The surface that this nanobody covers on ribosome-binding factor A, from Gammaproteobacteria, is mostly helical, with the N-terminal tail, a short loop and a little of a strand around its edges. Every structure and outcome below is computed, so each verdict reflects a predicted interface and not a measured affinity.

The target sequence: MPREFTRSDRVSDAIQRLLGQLIPQEIRDPRVGMVNINGVTVTRDMAYAKVYVTFVGMQDEQASLDAAAVLNKASGFLRTFLAKELSMRTVPKLQFIYDKSAIRGQELSFLIDRAIAEDREHHQDEDDLESGDDEAGNK

The starting nanobody (VHH): EVQLVESGGGLVQPGGSLTLSCAASGFTVSSYHMAWYRQAPGKKRELVAYIGISGFTGYMKSVKGRFTISRDNAKNSVYLQMNSLRAEDTAVYYCAADNFATDEEYWGQGTLVTVSS

Predicted structure:
Amino acid sequence: MPREFTRSDRVSDAIQRLLGQLIPQEIRDPRVGMVNINGVTVTRDMAYAKVYVTFVGMQDEQASLDAAAVLNKASGFLRTFLAKELSMRTVPKLQFIYDKSAIRGQELSFLIDRAIAEDREHHQDEDDLESGDDEAGNK
Amino acid sequence: EVQLVESGGGLVQPGGSLTLSCAASGFTVSSYHMAWYRQAPGKKRELVAYIGISGFTGYMKSVKGRFTISRDNAKNSVYLQMNSLRAEDTAVYYCAADNFATDEEYWGQGTLVTVSS
Repeated sequence: MPREFTRSDRVSDAIQRLLGQLIPQEIRDPRVGMVNINGVTVTRDMAYAKVYVTFVGMQDEQASLDAAAVLNKASGFLRTFLAKELSMRTVPKLQFIYDKSAIRGQELSFLIDRAIAEDREHHQDEDDLESGDDEAGNK
Repeated sequence: EVQLVESGGGLVQPGGSLTLSCAASGFTVSSYHMAWYRQAPGKKRELVAYIGISGFTGYMKSVKGRFTISRDNAKNSVYLQMNSLRAEDTAVYYCAADNFATDEEYWGQGTLVTVSS
């Protein structure tokens, strides 16, 4: 019996895969465009799921925040679909979070403007780029 | 008694194909979220493909377009068709069934797929 996965890990993986297929099919708001789902974290009690997203080709942070808000408004619809496919009576409450730290460049961890986007060469922040700050970053 | 029994693993050359089968007993596969996971040595187990209760399917990025999950309710079985195999697909593949409403979780013993030139 493999023991490396918890129930929350399995739910997180399933949610990530399902939303990656479902959002392009069902969310038609042009503000959302194409979404990358970078990761899902589900609490042990299955109450909440944080869904970390970026939006393809979108460089404006406010536009990305607006797109995440559209997804959050659709969370009830998305939860209903997930419940059906996962056979869950109650799916974790979805919170879509714009993942600034996933914006590539060099895993930036604090606010960095357009100068980073093209000619920042030796920018060295902390080594902790997995922790979500409210900074913009690359995938 | 609940059982998931995988079969179809083996040694195959890059670019080749394999079909994995997962035969279930003690429950009905159409009532469960069915999935294939894989684990390479020293790596974290990862979800490869899933098929939901209503038949909605999904795939990990690196296998999309090459692998196909399917369900045959008459045979109470789930399959993973693997085409265009690559060395990176080498792993033990596990069939899993989940019903998160009842907190039921079942795993097969795994079947080894080796892709080697």

Residues are numbered sequentially along each chain, not by an antibody scheme. Each mutant is made from the working design, the best so far, and compared with it.

The starting nanobody cannot be placed reliably on the target, so its CDR2 residue Y59 has no known partners. What happens to binding if we go with Y59W?

Very little, according to the prediction. The mutant's position is just as uncertain, so no contacts can be read from this exchange of aromatic rings. Y59 stays.

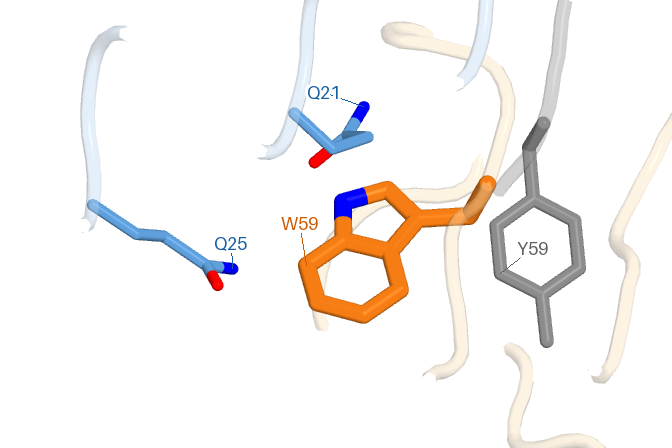
Y59W near target Q21 and Q25, with the old side chain in gray, the new one in orange and target residues in blue. Here and below, any dashes link polar atoms that lie close in one sampled model; a bond that most other predictions lack is treated as absent in the text.

The contacts of F100, in the binder's CDR3, are likewise unresolved. What is your best estimate: does F100M strengthen, weaken or preserve binding?

It weakens binding, by this estimate. There is still no dependable structure to explain why, although a flexible methionine may be a poor replacement for a broad, rigid ring.

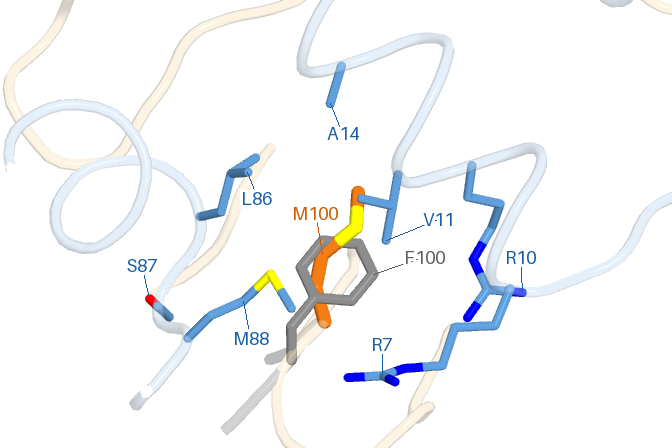
F100M with target R7, R10, V11, A14, L86, S87 and M88.

Another binder phenylalanine, F56 in CDR2, also has no assignable partners. Would F56D count as an affinity-maturing substitution?

No, it erodes predicted affinity. The complex remains poorly defined, so we can only infer that a short, charged side chain is unwelcome where a hydrophobic one sits.

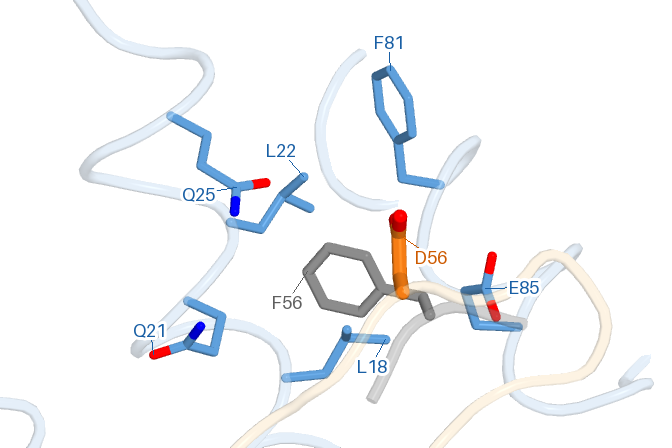
F56D with target L18, Q21, L22, Q25, F81 and E85.

S54 is a small polar residue in the same binder loop, again without reliable contacts. Does S54R bring about stronger binding than that of the working design?

Yes, stronger binding is predicted, and the nanobody now takes up a well-defined position. R54 lies against target K84 and E85, and its backbone hydrogen-bonds to E85. Arginine probably helps by reaching farther than serine and bringing positive charge near the glutamate. S54R is carried forward.

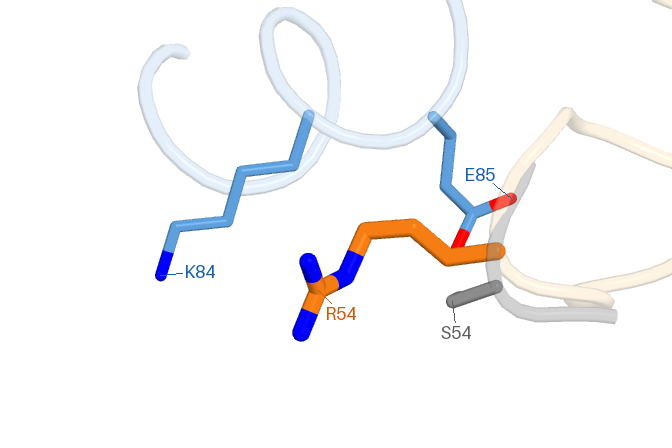
S54R beside target K84 and E85.

In this complex, the binder's Y59 only grazes target R17 and Q21. Would you keep the Y59T mutant or drop it?

Drop it: predicted binding suffers badly, and the nanobody's placement becomes uncertain again. Such light contacts do not explain so large a loss. A big aromatic residue may support CDR2 itself, which would fit the tolerance of tryptophan, though that comparison comes from a poorly defined complex.

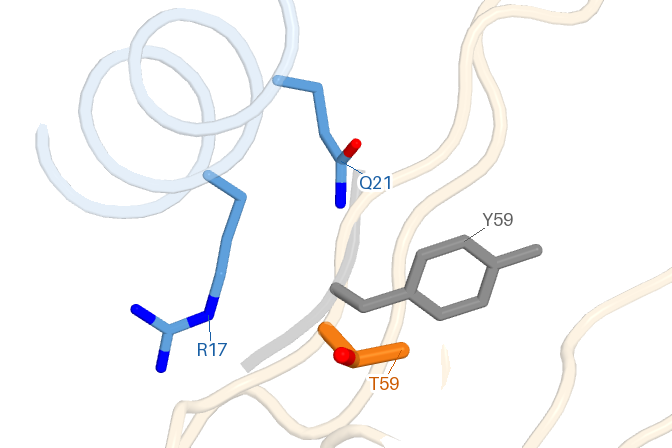
Y59T beside target R17 and Q21.

D98, in the binder's CDR3, rests against target R10 and forms a salt bridge with it. What happens to binding with D98Q?

Predicted binding gets much weaker, and no trustworthy arrangement of the complex remains. Glutamine can form hydrogen bonds but has no negative charge to pair with arginine, so loss of the salt bridge is the likely cause.

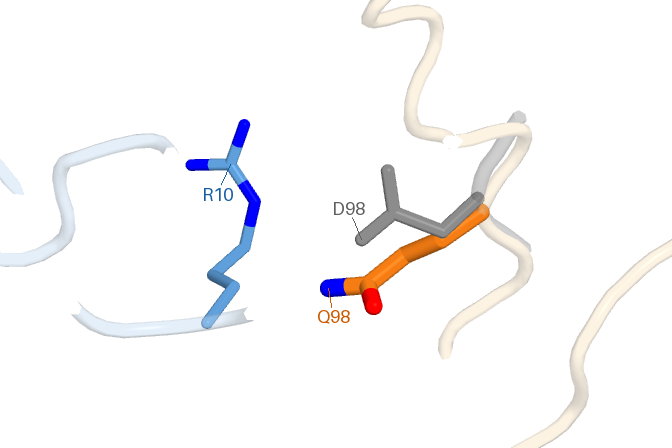
D98Q beside target R10.

The binder's T57, in CDR2, makes only glancing contact with target L18 and Q21. Would you estimate that T57W strengthens, weakens or preserves binding?

By this estimate it weakens binding greatly, and the mutant has no settled position on the target. A lightly engaged residue does not necessarily have space around it: the bulky indole may crowd the target helix or distort CDR2.

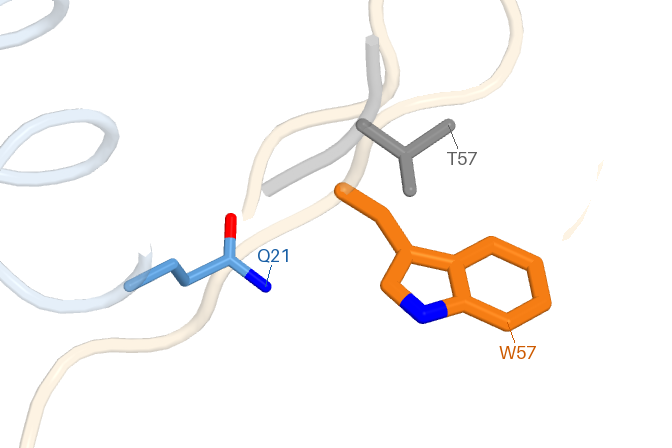
T57W beside target Q21.

A101, in the binder's CDR3, just brushes target S87. Would A101Q be considered affinity-maturing?

No, predicted affinity stays about flat. Q101 reaches target R89, and elsewhere the binder's K64 gains a hydrogen bond to target Q21. These contacts may only repay the cost of restraining a longer polar side chain. The working design keeps alanine.

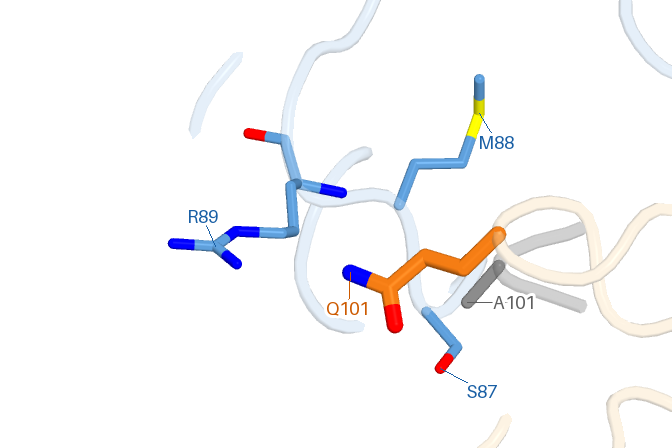
A101Q with target S87, M88 and R89.

Farther along CDR3, the binder's E105 lies against target R10 in a salt bridge. Does E105F give stronger binding than the working design has?

Yes, the modelled binding is stronger. F105 keeps contact with target R10 and adds target F5, while the binder's W107 comes to rest on target P2. Nonpolar packing against the N-terminal tail seems to outweigh the lost salt bridge, perhaps because the binder's D98 is still there to balance the arginine. E105F joins S54R in the working design.

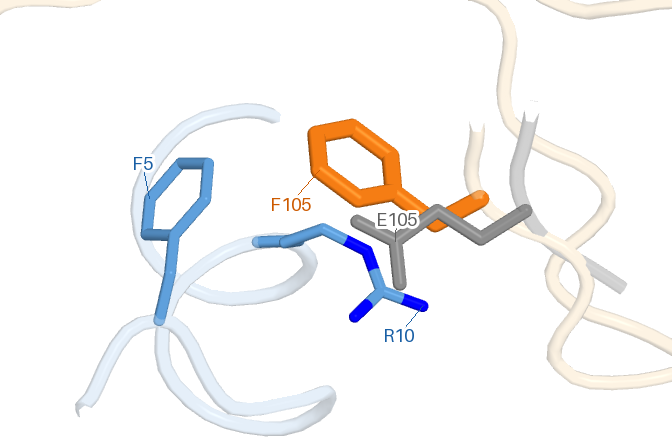
E105F beside target F5 and R10.

The binder's F100 now sits among target R10, V11, L86 and M88, with its backbone hydrogen-bonded to R7. Should the F100W mutant be kept or dropped?

Dropped, since computed binding suffers. W100 retains the hydrogen bond and the contacts with V11, L86 and M88, but touches target A14 in place of R10. As methionine also loses here, this largely hydrophobic pocket appears to suit the particular size and shape of phenylalanine.

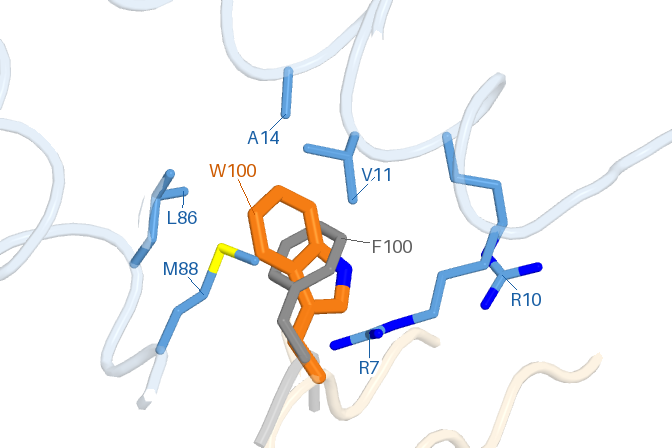
F100W with target R7, R10, V11, A14, L86 and M88.

In the present working design, R54 lies along target K84 and E85 and forms a salt bridge with the latter. What happens to binding if we choose R54A?

It falls sharply in the prediction, and the complex loses its defined arrangement. Alanine, like the original serine, has neither arginine's reach nor its charge. Either property could be responsible, and these mutants do not separate them.

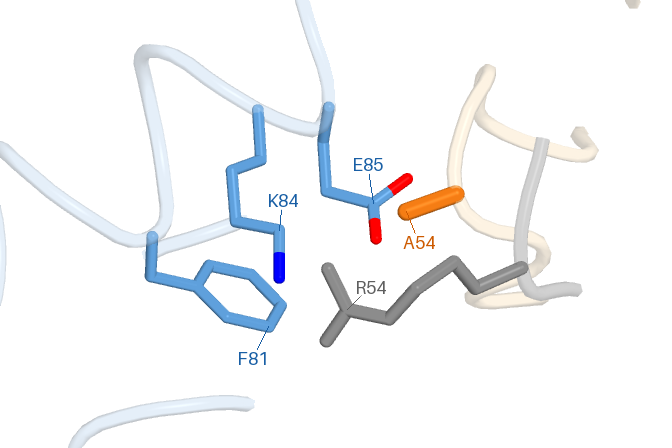
R54A with target F81, K84 and E85.

H33, in the binder's CDR1, hydrogen-bonds to the backbone of target E85 and presses against L86. What is your estimate for H33A: stronger, weaker or preserved binding?

Much stronger, by this estimate. A33 makes only faint contact with E85, so its own interactions do not explain the gain. Histidine may crowd the interface, or cost more to bury than its hydrogen bond returns, and a small residue may let the neighbouring loops settle. H33A is carried forward with S54R and E105F.

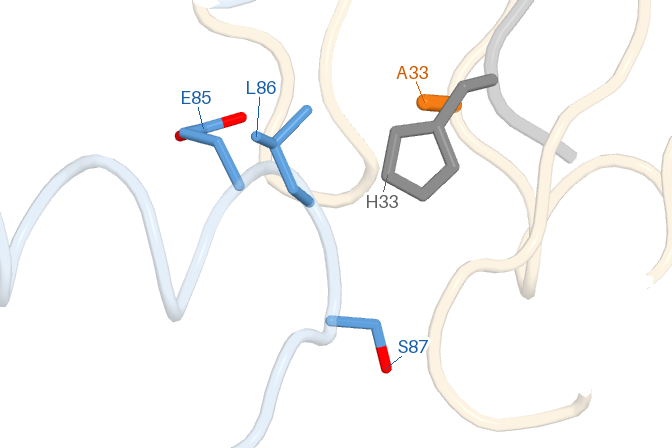
H33A with target E85, L86 and S87.

G55, in the binder's CDR2, uses its backbone to hydrogen-bond to target E85. Does G55D qualify as an affinity-maturing substitution?

No, computed affinity is roughly level. D55 loses the hydrogen bond and scarcely meets E85. An acid near a glutamate might be expected to hurt, but it may be able to turn toward solvent. Glycine stays.

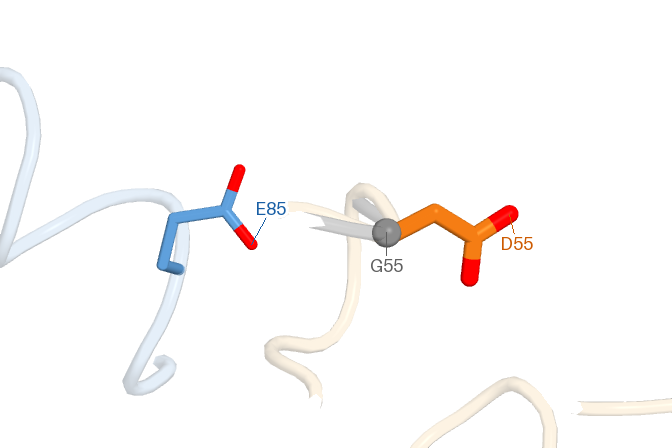
G55D beside target E85.

The binder's F56 now nestles against target Q21, L22, Q25, F81 and E85, and its backbone hydrogen-bonds to E85. Does F56L lead to stronger binding than that of the working design?

No, predicted binding about matches it. L56 keeps the hydrogen bond and contacts target L18, Q21, L22 and E85. Elsewhere, the binder's I53 gains a backbone hydrogen bond to E85, while its W107 loses contact with target F5. Leucine apparently supplies enough hydrophobic surface to stand in for the ring, but it is not adopted.

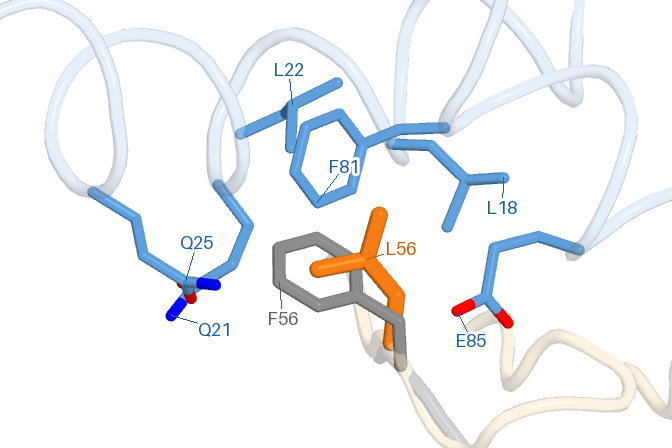
F56L with target L18, Q21, L22, Q25, F81 and E85.

Starting from the same F56, with the same partners on the target helices, would you keep F56M or drop it?

Either way, predicted binding hardly shifts, and the working design stays as it is. M56 touches target L18, L22, F81 and E85 and keeps its backbone hydrogen bond, while the binder's I53 again gains one to E85. With leucine and methionine tolerated and aspartate disfavored, this position seems to need hydrophobic bulk more than aromaticity.

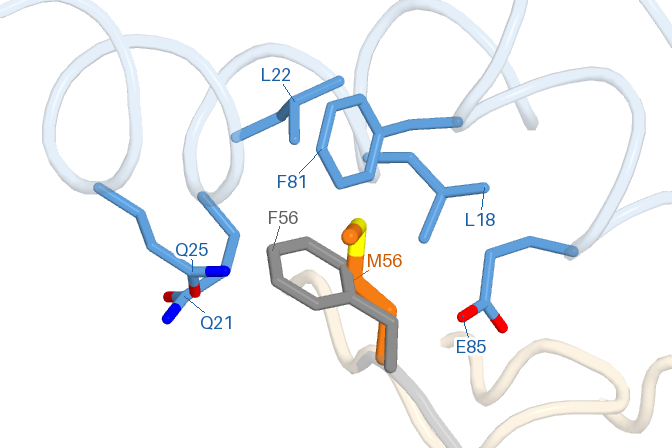
F56M with target L18, Q21, L22, Q25, F81 and E85.

Y50, at the start of the binder's CDR2, covers target A14, L18 and L86. What happens to binding if we go with Y50W?

It is predicted to get far weaker. W50 keeps those partners and adds target E85, while binder F56 gains contact with target L18 and binder D103 with target R7. However, the binder's F100 no longer packs against R7, and its A101 loses a backbone-to-backbone hydrogen bond with target S87. The larger ring probably shifts the way CDR3 sits, at a cost the added contacts cannot cover. Y50 stays.

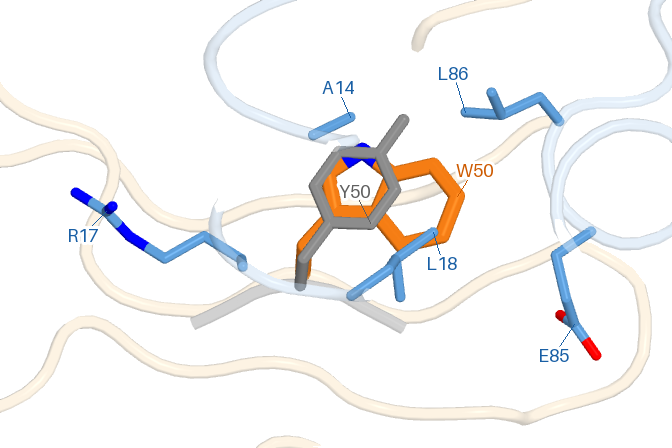
Y50W with target A14, R17, L18, E85 and L86.

The best design in the series carries H33A, S54R and E105F. It ranks far above the start in predicted binding, and its interface is modelled with confidence.

Its sequence: EVQLVESGGGLVQPGGSLTLSCAASGFTVSSYAMAWYRQAPGKKRELVAYIGIRGFTGYMKSVKGRFTISRDNAKNSVYLQMNSLRAEDTAVYYCAADNFATDEFYWGQGTLVTVSS

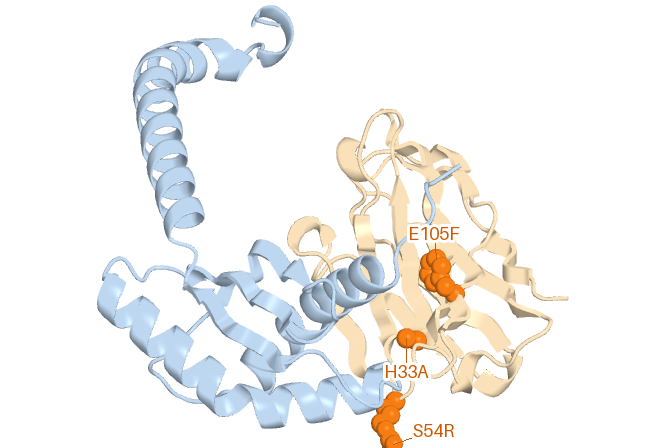
The final complex, with the target in pale blue, the binder in pale orange and the side chains that differ from the start as orange spheres.

Around target K84 and E85, the predictions favor a long, positively charged residue at binder position 54, where arginine outperforms serine and alanine. The backbone of binder residues 53 to 56 supplies hydrogen bonds to E85. Position 56 needs a hydrophobic side chain for target L22 and its neighbours, with phenylalanine, leucine and methionine about equal. Nearby, position 33 does far better with a small alanine than with histidine.

Along the target's first helix and N-terminal tail, the predictions favor a mix of acids and aromatic rings. Binder D98 pairs with target R10, and binder D103, which no mutant tests, pairs with R7 and R10. Phenylalanine is preferred at position 100, against target V11, L86 and M88, and at position 105, where it joins the binder's framework residues Y37, R45 and W107 around target F5. Tyrosine suits position 50, over target A14, L18 and L86, and is worth retaining at 59 despite its light contact.

The substitutions to avoid, on these predictions, are tryptophan at binder positions 50, 57 and 100, methionine at 100, aspartate at 56, threonine at 59, and those that remove the charge at 54 or 98. Aspartate at 55 and glutamine at 101 are tolerated but bring no predicted gain.